Side-chain changes in a nanobody modelled against a PTS EIIA domain

The nanobody covered a surface of a bacterial PTS EIIA type-2 domain-containing protein formed by one face of a helix and the loops and strand beside it. All structures and binding outcomes described here were computed, and none was measured.

Target sequence: MKIDEILKKESVIPDLAGKNKPEVIKEMAQCLKKNNIIKNDQALFETLMEREKLGSTGIGENVAIPHGKSDEVTKIITVFARSLNGVDFESLDQKPVHFVCMVIAPAHSTGQHLKVLARISRLFKNQGLREGVLKSENSDAIYSILLEEDSKFI

Starting nanobody sequence: QVQLQESGGGLVQAGGSLRLSCAASGQTFSIKAMGWFRQAPGKEREFVALIDFGDGSTYYADSVQGRFTISRDNAETTVYLQMNSLKPEDTAVYYCAAGNLFRLLDPSDIKYWGQGTQVTVSS

Structure prediction before any mutation:
Amino acid sequence: MKIDEILKKESVIPDLAGKNKPEVIKEMAQCLKKNNIIKNDQALFETLMEREKLGSTGIGENVAIPHGKSDEVTKIITVFARSLNGVDFESLDQKPVHFVCMVIAPAHSTGQHLKVLARISRLFKNQGLREGVLKSENSDAIYSILLEEDSKFI
Amino acid sequence: QVQLQESGGGLVQAGGSLRLSCAASGQTFSIKAMGWFRQAPGKEREFVALIDFGDGSTYYADSVQGRFTISRDNAETTVYLQMNSLKPEDTAVYYCAAGNLFRLLDPSDIKYWGQGTQVTVSS
Repeated sequence: MKIDEILKKESVIPDLAGKNKPEVIKEMAQCLKKNNIIKNDQALFETLMEREKLGSTGIGENVAIPHGKSDEVTKIITVFARSLNGVDFESLDQKPVHFVCMVIAPAHSTGQHLKVLARISRLFKNQGLREGVLKSENSDAIYSILLEEDSKFI
Repeated sequence: QVQLQESGGGLVQAGGSLRLSCAASGQTFSIKAMGWFRQAPGKEREFVALIDFGDGSTYYADSVQGRFTISRDNAETTVYLQMNSLKPEDTAVYYCAAGNLFRLLDPSDIKYWGQGTQVTVSS
């Protein structure tokens, strides 16, 4: 599943205002509501925070991939966000997070979102991608570099 | 600091079933997901199945979808792989792996492996 199938350009946040895990997850859920993708951003926030309590999705090297299920979506969707200043996401390597990719799957999904998590994790192992995203001028530039790098995978 | 022991392998005729077990010991509080990989002679180790301890989500390789089921003992750090409708191409050494969800999605990141259990499917 390619990134352009699950990430809309309007779901790219070029600089997060949130400074910690709850603030960032709330901000990203609100982006989905603002863009009319979901109606109940508070319920989504609670679902994602419940999942985070079972183990941080801050996977190291400045990346976090918060994820959960929602009955408001019929297919997998994502929100991508950059933090120029860094977020305390309680990452496993105890470093700030600069790249957050939120993944929302349908409530009845049987784990198909795990393929998406694997693709995002692999994509962000590329240091050149991480540096390019940080240097990007705006959300359009971020979206373009994400799709360009994703096109190098089958 | 984590040890994994597989069991349940053996010889079975095509169409048959086997159930593999993997018991984790040591510092098991750090285990957030477990999975199975397999390696046939002369081939690379390939993903088979995983289970995320957080929400119970499971994921399968396309080649085993619908035939294999991964499950977890809620009280223990033990996972099972129920293998039904076995085919000769399922013949491999099966390895248990443990870590967190994202490490299990990339075999090069996996720190804890079992020693493997042989599964042989005769035609």

Numbering is sequential along each chain and follows no antibody scheme. In the starting model, binder L50, Y59, L101 and L105 lay against the target helix around L114, L117 and A118, while binder F102 met target T57, I59, I65 and H67. Binder D62 formed a salt bridge with target K115, and binder D106 and D109 both paired with target K125. Each variant was made from, and compared with, the best design so far, called the baseline.

Variant 1. G54L/L101F ranked higher than the starting design. In CDR2, the glycine had only grazed target L54, whereas the new leucine packed against it. In CDR3, F101 kept the contact with target L114 and extended to L117. The pose shifted: binder F47 reached target L114, binder D55 paired with target R51, and binder Y59 traded target K115 for T110. Greater burial of nonpolar surface probably helped, although neither change was tested alone. Both entered the baseline.

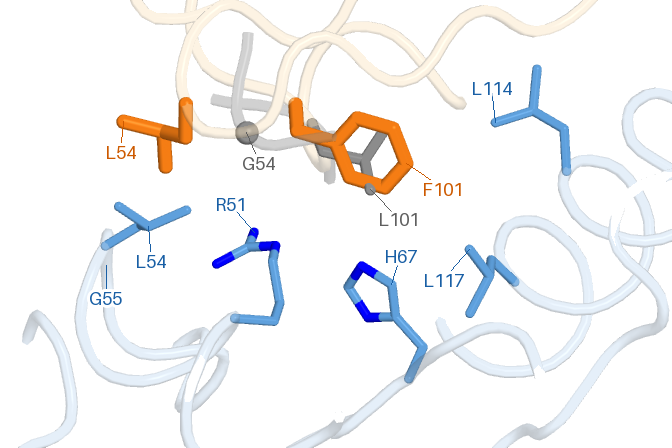
L101F and G54L near target R51, L54, H67, L114 and L117, with old side chains in gray, new ones in orange and target residues in blue. In every panel, a dashed line is a polar contact in that particular model; the text goes by what most predictions agree on, which may be fewer bonds.

Variant 2. T58L gave a better predicted binder and was carried forward. Both the threonine and the leucine at this CDR2 position made only marginal contact with target K69 and T110, so the contacts did not explain the gain.

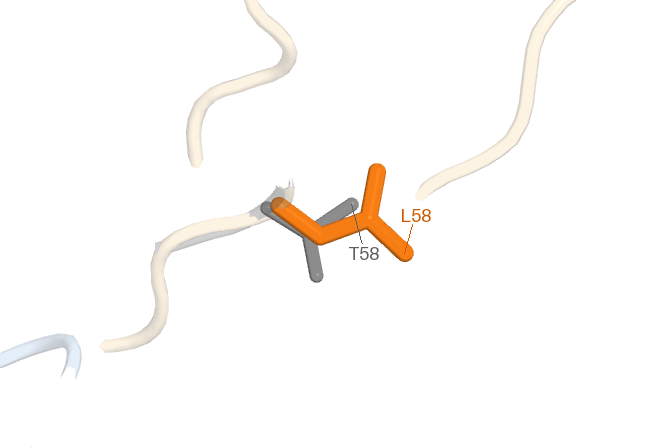
T58L, with no target residue close enough to be drawn.

Variant 3. Y59D/D106N ranked far lower and was discarded. Binder Y59 had rested on target T110, H113 and L114, but aspartate reached only L114. N106 lay against target R122 and, being neutral, lacked the salt bridge to K125. Hydrogen bonds also disappeared between the binder Y60 backbone and target T110 and G111, and between binder D62 and target Q112. Losing either the broad ring or the charge could have been responsible.

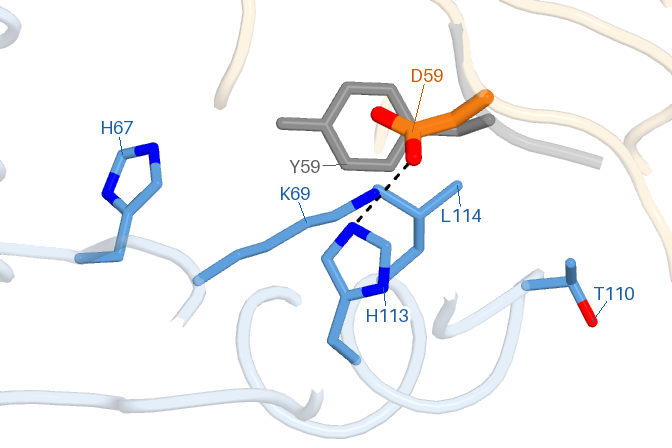
Y59D beside target T110, H113 and L114.

Variant 4. K32T ranked about level with the baseline and was not adopted. Neither side chain at this CDR1 position had a steady contact with the target. The hydrogen bond from binder D62 to target Q112 was lost, which suggested that it contributed little.

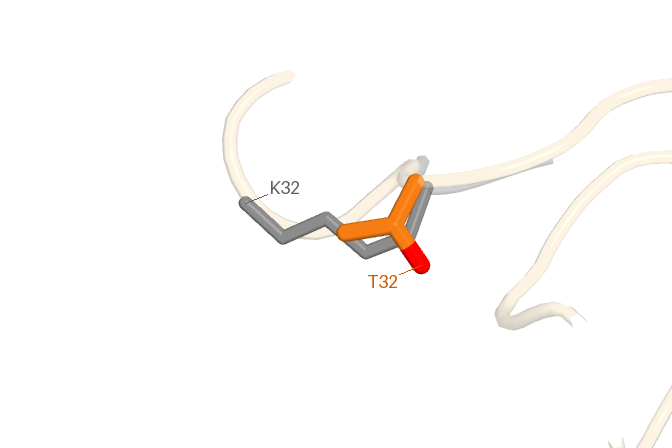
K32T, with no target residue near enough to appear.

Variant 5. L54R/D106G was computed to be strongly unfavorable, and the baseline stood. The variant could not be placed reliably on the target. Arginine put a positive charge where binder L54 had met target L54, close to target R51, and glycine removed the carboxylate that had paired with target K125. Either was a plausible cause.

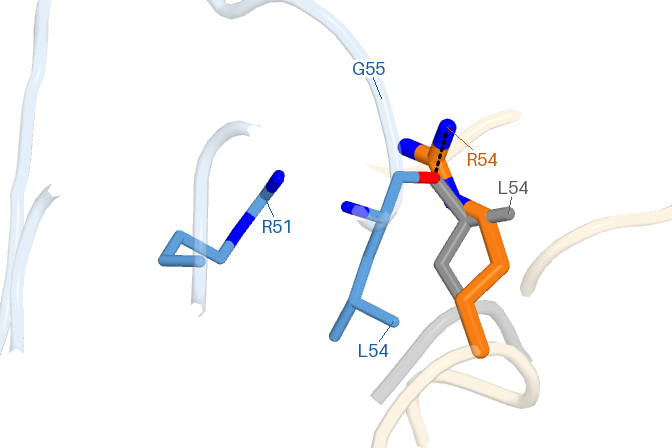
L54R with target R51, L54 and G55.

Variant 6. D55W/D106W was a much poorer predicted binder and was dropped. No dependable binding mode emerged. Binder D55 and D106 had formed salt bridges with target R51 and K125, respectively, and the bulky, neutral tryptophans presumably could not make up for losing both.

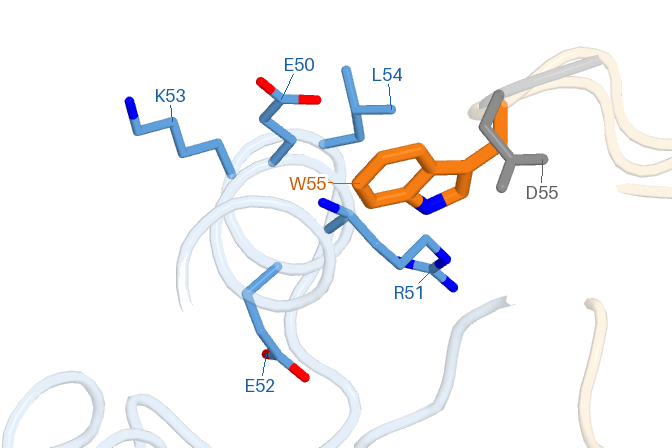
D55W near target R51 and L54, with the variant laid onto the earlier design's pose.

Variant 7. With F101L/F102V, the design ranked far lower, so both phenylalanines stayed. Binder residue 101 went from packing against target L114 and L117 to merely brushing them, R51 and H67. V102 retained only target I59 of its former partners T57, I59, I65 and H67. Binder D55 stopped packing against target R51, and binder Y59 and Y60 lost their hold on target T110. The smaller side chains apparently left the hydrophobic center underfilled.

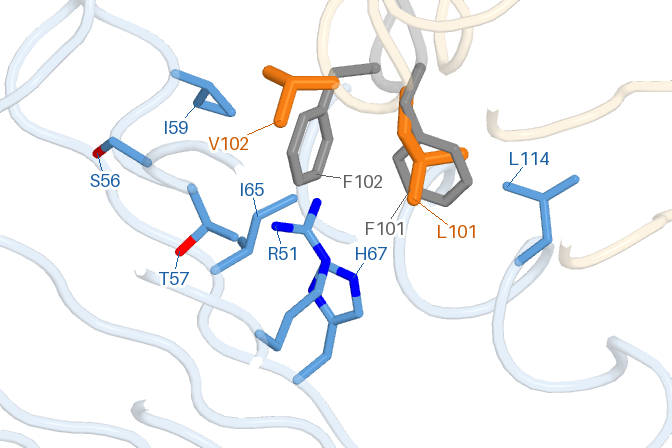
F102V and F101L among target T57, I59, I65, H67 and L114.

Variant 8. L50M/Y59N was computed to be highly unfavorable and was not retained. Binder L50 had touched target L114 lightly, and methionine made no steady contact. Like aspartate in variant 3, N59 kept target L114 but lost T110 and H113. The binder Y60 backbone bonds to target T110 and G111 vanished again, as did a hydrogen bond from binder Q65 to T110. The recurrence suggested that the tyrosine helped seat this stretch of the binder.

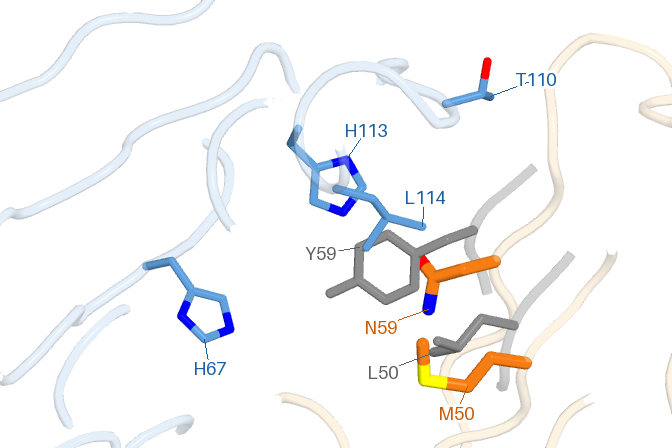
Y59N and L50M near target T110, H113 and L114.

Variant 9. L54I/D55Y ranked well below the baseline and was set aside. Its placement on the target was uncertain. Isoleucine kept binder position 54 hydrophobic but altered the shape presented to target L54, while tyrosine removed the charge that had paired with target R51. The two effects could not be separated.

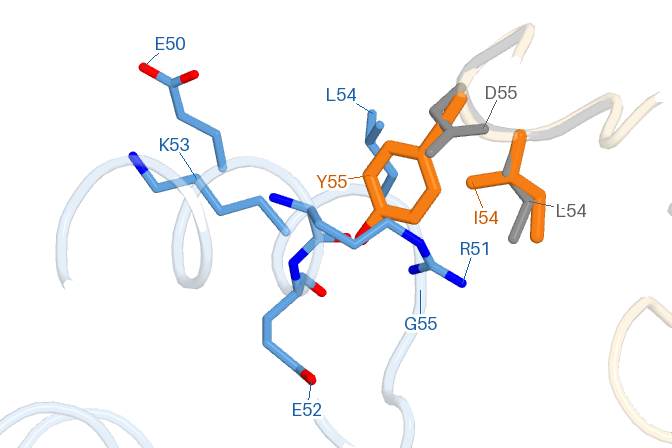
D55Y and L54I near target R51 and L54, with the variant superimposed on the earlier design's pose.

Variant 10. L54V/D106W produced a far poorer predicted binder and was rejected. Binder V54 still met target L54 and added R51. W106 exchanged the salt bridge with target K125 for packing on A118 and R122 and a hydrogen bond to the A118 backbone. Binder L50 also settled on target L114, and binder D62 paired with target K115. These gains apparently did not offset the lost K125 pairing and the loss of binder Y59 and Y60 contacts at target T110 and G111.

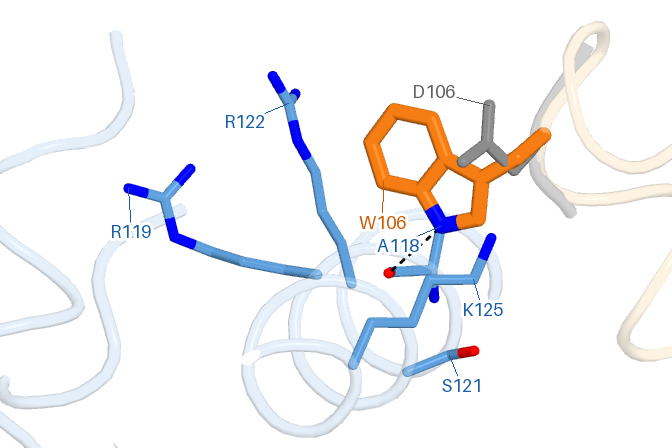
D106W beside target A118, R122 and K125.

Variant 11. For F102S/L105F, the computed effect was strongly unfavorable, and neither change was kept. The model gave no trustworthy pose. A small polar serine replaced the ring that had covered target T57, I59, I65 and H67, and a larger side chain replaced the leucine against target L114, L117 and A118. Both could have spoiled the fit of CDR3.

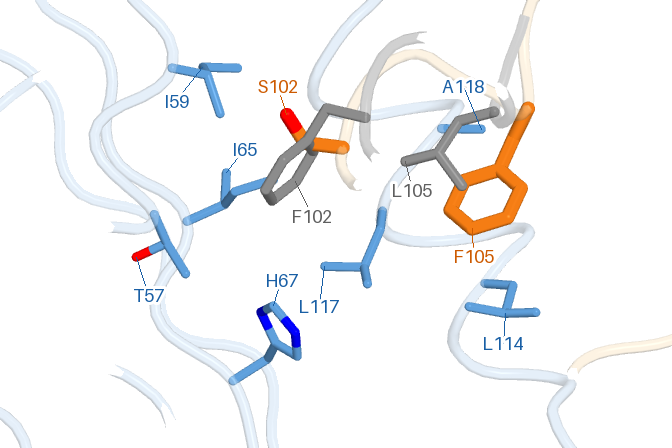
F102S and L105F with target I59, I65, H67, L114, L117 and A118.

Variant 12. Y59R/F102V ranked much lower, leaving the baseline unchanged. The variant had no well-defined position on the target. It lacked both the ring that had lain on target T110, H113 and L114 and the one that had spanned target T57, I59, I65 and H67, so two separate areas of packing were probably weakened at once.

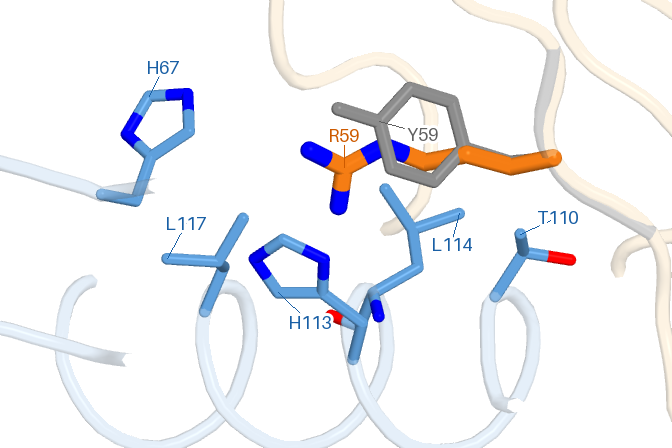
Y59R near target T110, H113 and L114, with the variant overlaid on the earlier design's pose.

Variant 13. L105F alone was a much poorer predicted binder and was not carried forward. The phenylalanine met the same target residues as the leucine: L114, L117 and A118. Elsewhere, however, binder Y59 left target T110, and the binder Y60 backbone lost its bonds to T110 and G111. The larger ring may have altered how the nanobody sat on the helix, at the expense of these more distant contacts.

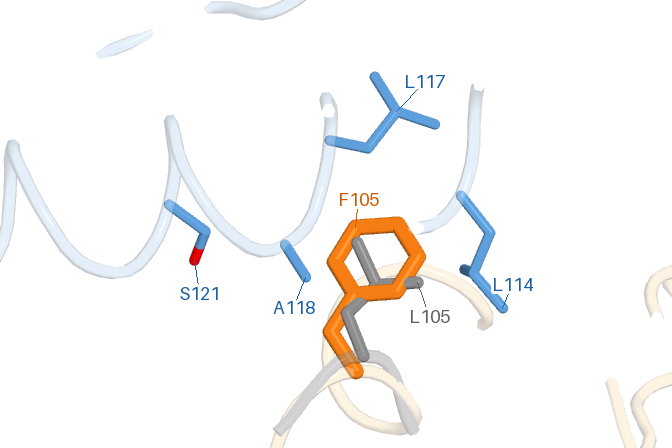
L105F against target L114, L117 and A118.

Variant 14. L50A/L54Y was computed to be very unfavorable and was discarded. No reliable complex was obtained. Alanine shortened a side chain that had only just reached target L114, and tyrosine put a large ring where leucine had fitted against target L54. Either a gap or crowding could have accounted for the result.

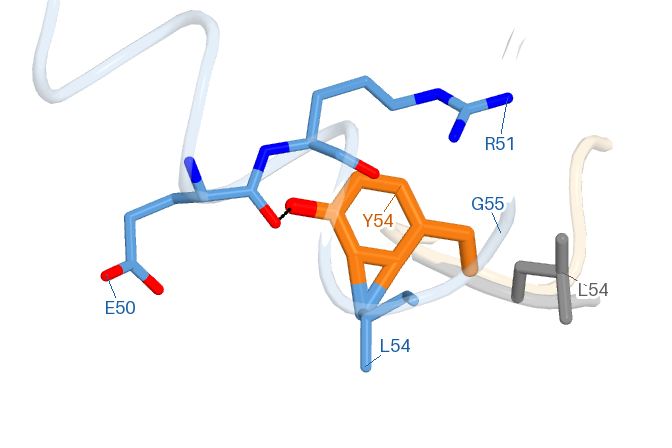
L54Y near target R51, L54 and G55.

Variant 15. D55I/D106E ranked far below the baseline, which was retained. The binding mode was again unresolved. Isoleucine could not replace the salt bridge from binder D55 to target R51. Glutamate preserved the charge that had paired with target K125 but lengthened the side chain, and whether it would be tolerated alone remained unknown.

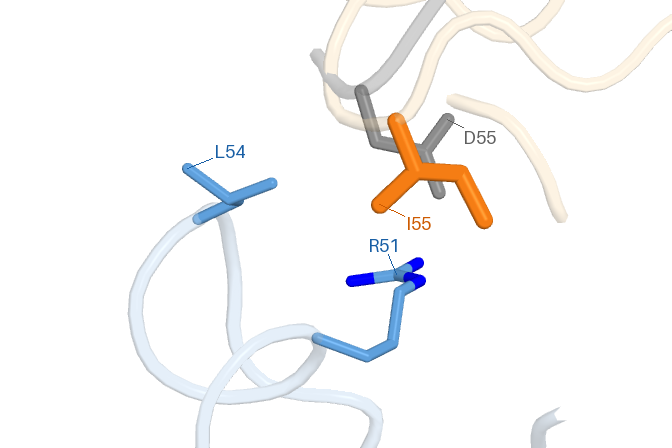
D55I beside target R51 and L54.

Variant 16. L50I/F53L ranked higher and became the baseline. Binder I50 packed against target L114, which the leucine had only skimmed, while position 53 had no steady target contact before or after. The branching of isoleucine near the backbone may have suited this spot, although an indirect effect of F53L on CDR2 could not be excluded.

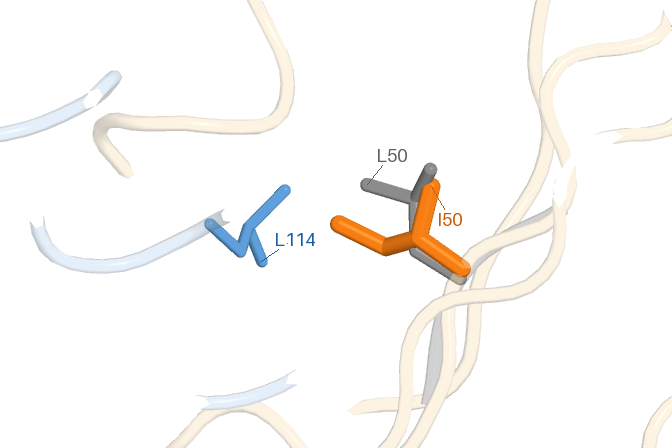
L50I next to target L114.

Variant 17. L58I/F102P proved a far poorer predicted binder and was not adopted. Binder residue 58 remained peripheral, now brushing target T110, G111 and L114. P102 kept target I59 and I65 and gained L117, but lost T57 and H67. The pose shifted, bringing binder S57, R103 and S108 to target L114, E61 and K125, respectively. Binder F47 and I50 came off target L114, and binder D55 no longer packed against target R51. Proline, smaller than phenylalanine and restrictive to the backbone, may have reshaped CDR3.

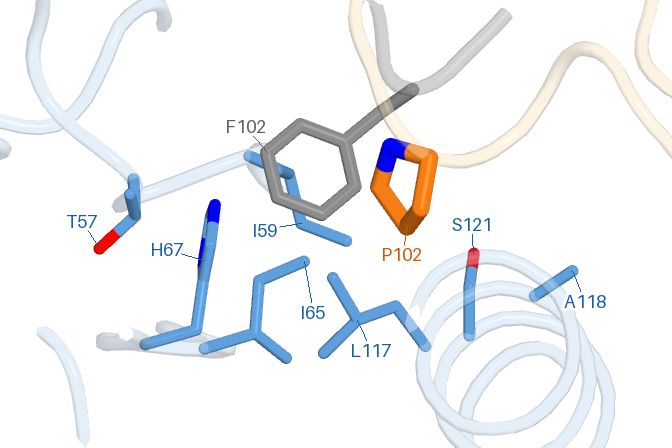
F102P among target T57, I59, I65, H67 and L117.

Variant 18. L54D/F102M ranked far lower and was dropped. Binder D54 still lay against target L54, now joined by binder D55, which placed acidic residues against a nonpolar side chain. M102 retained target I59 and I65 but not T57 or H67. Both the mismatch in polarity and the loss of the flat ring were likely costs.

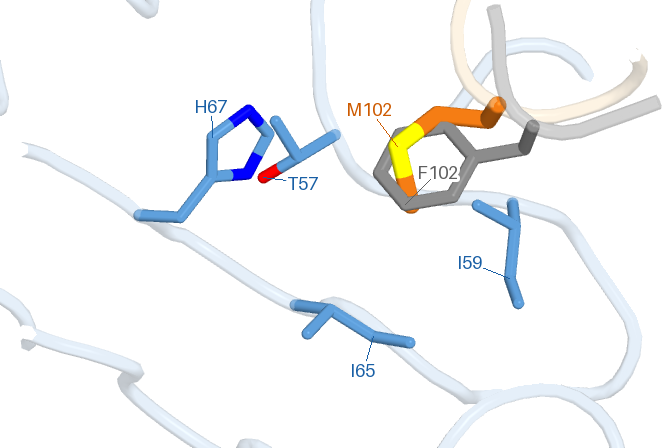
F102M with target T57, I59, I65 and H67.

The best design overall was variant 16, which carried L50I/F53L/G54L/T58L/L101F. It ranked far higher than the starting nanobody, and its interface was predicted with confidence.

Final nanobody sequence: QVQLQESGGGLVQAGGSLRLSCAASGQTFSIKAMGWFRQAPGKEREFVAIIDLLDGSLYYADSVQGRFTISRDNAETTVYLQMNSLKPEDTAVYYCAAGNFFRLLDPSDIKYWGQGTQVTVSS

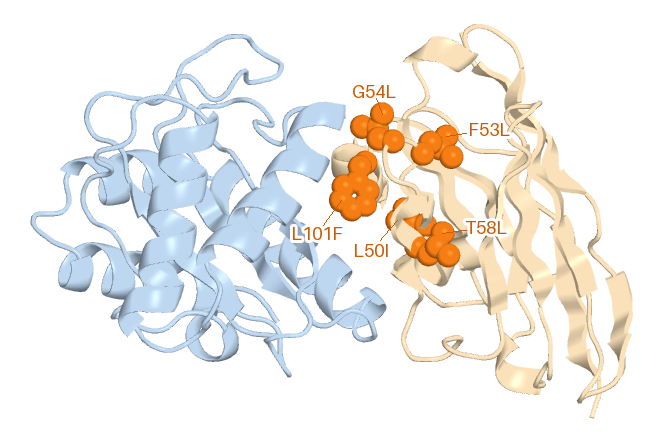
The final complex, with the target in pale blue, the binder in pale orange and side chains that differ from the start as orange spheres.

The predictions favored close hydrophobic packing around target L114, supplied by binder F47, I50, Y59, F101 and L105. Aromatic rings suited binder positions 101, against target H67, L114 and L117, and 102, against target T57, I59, I65 and H67. Tyrosine suited position 59, next to hydrogen bonds from the binder Y60 backbone to target T110 and G111 and from binder Q65 to T110. Leucine was preferred at binder position 54, facing target L54, and at 58 for reasons that remained unclear. Acidic side chains flanked this core, with binder D52 and D55 pairing with target R51, and binder D106 and D109 with target K125.

The predictions argued against replacing the rings at binder positions 59 and 102, removing the charges at 55 and 106, or exchanging the leucine at 54, although all of that evidence came from paired changes. The one isolated large loss was L105F, so the models favored leucine at binder position 105 over a bulkier ring, even one that touched the same target residues.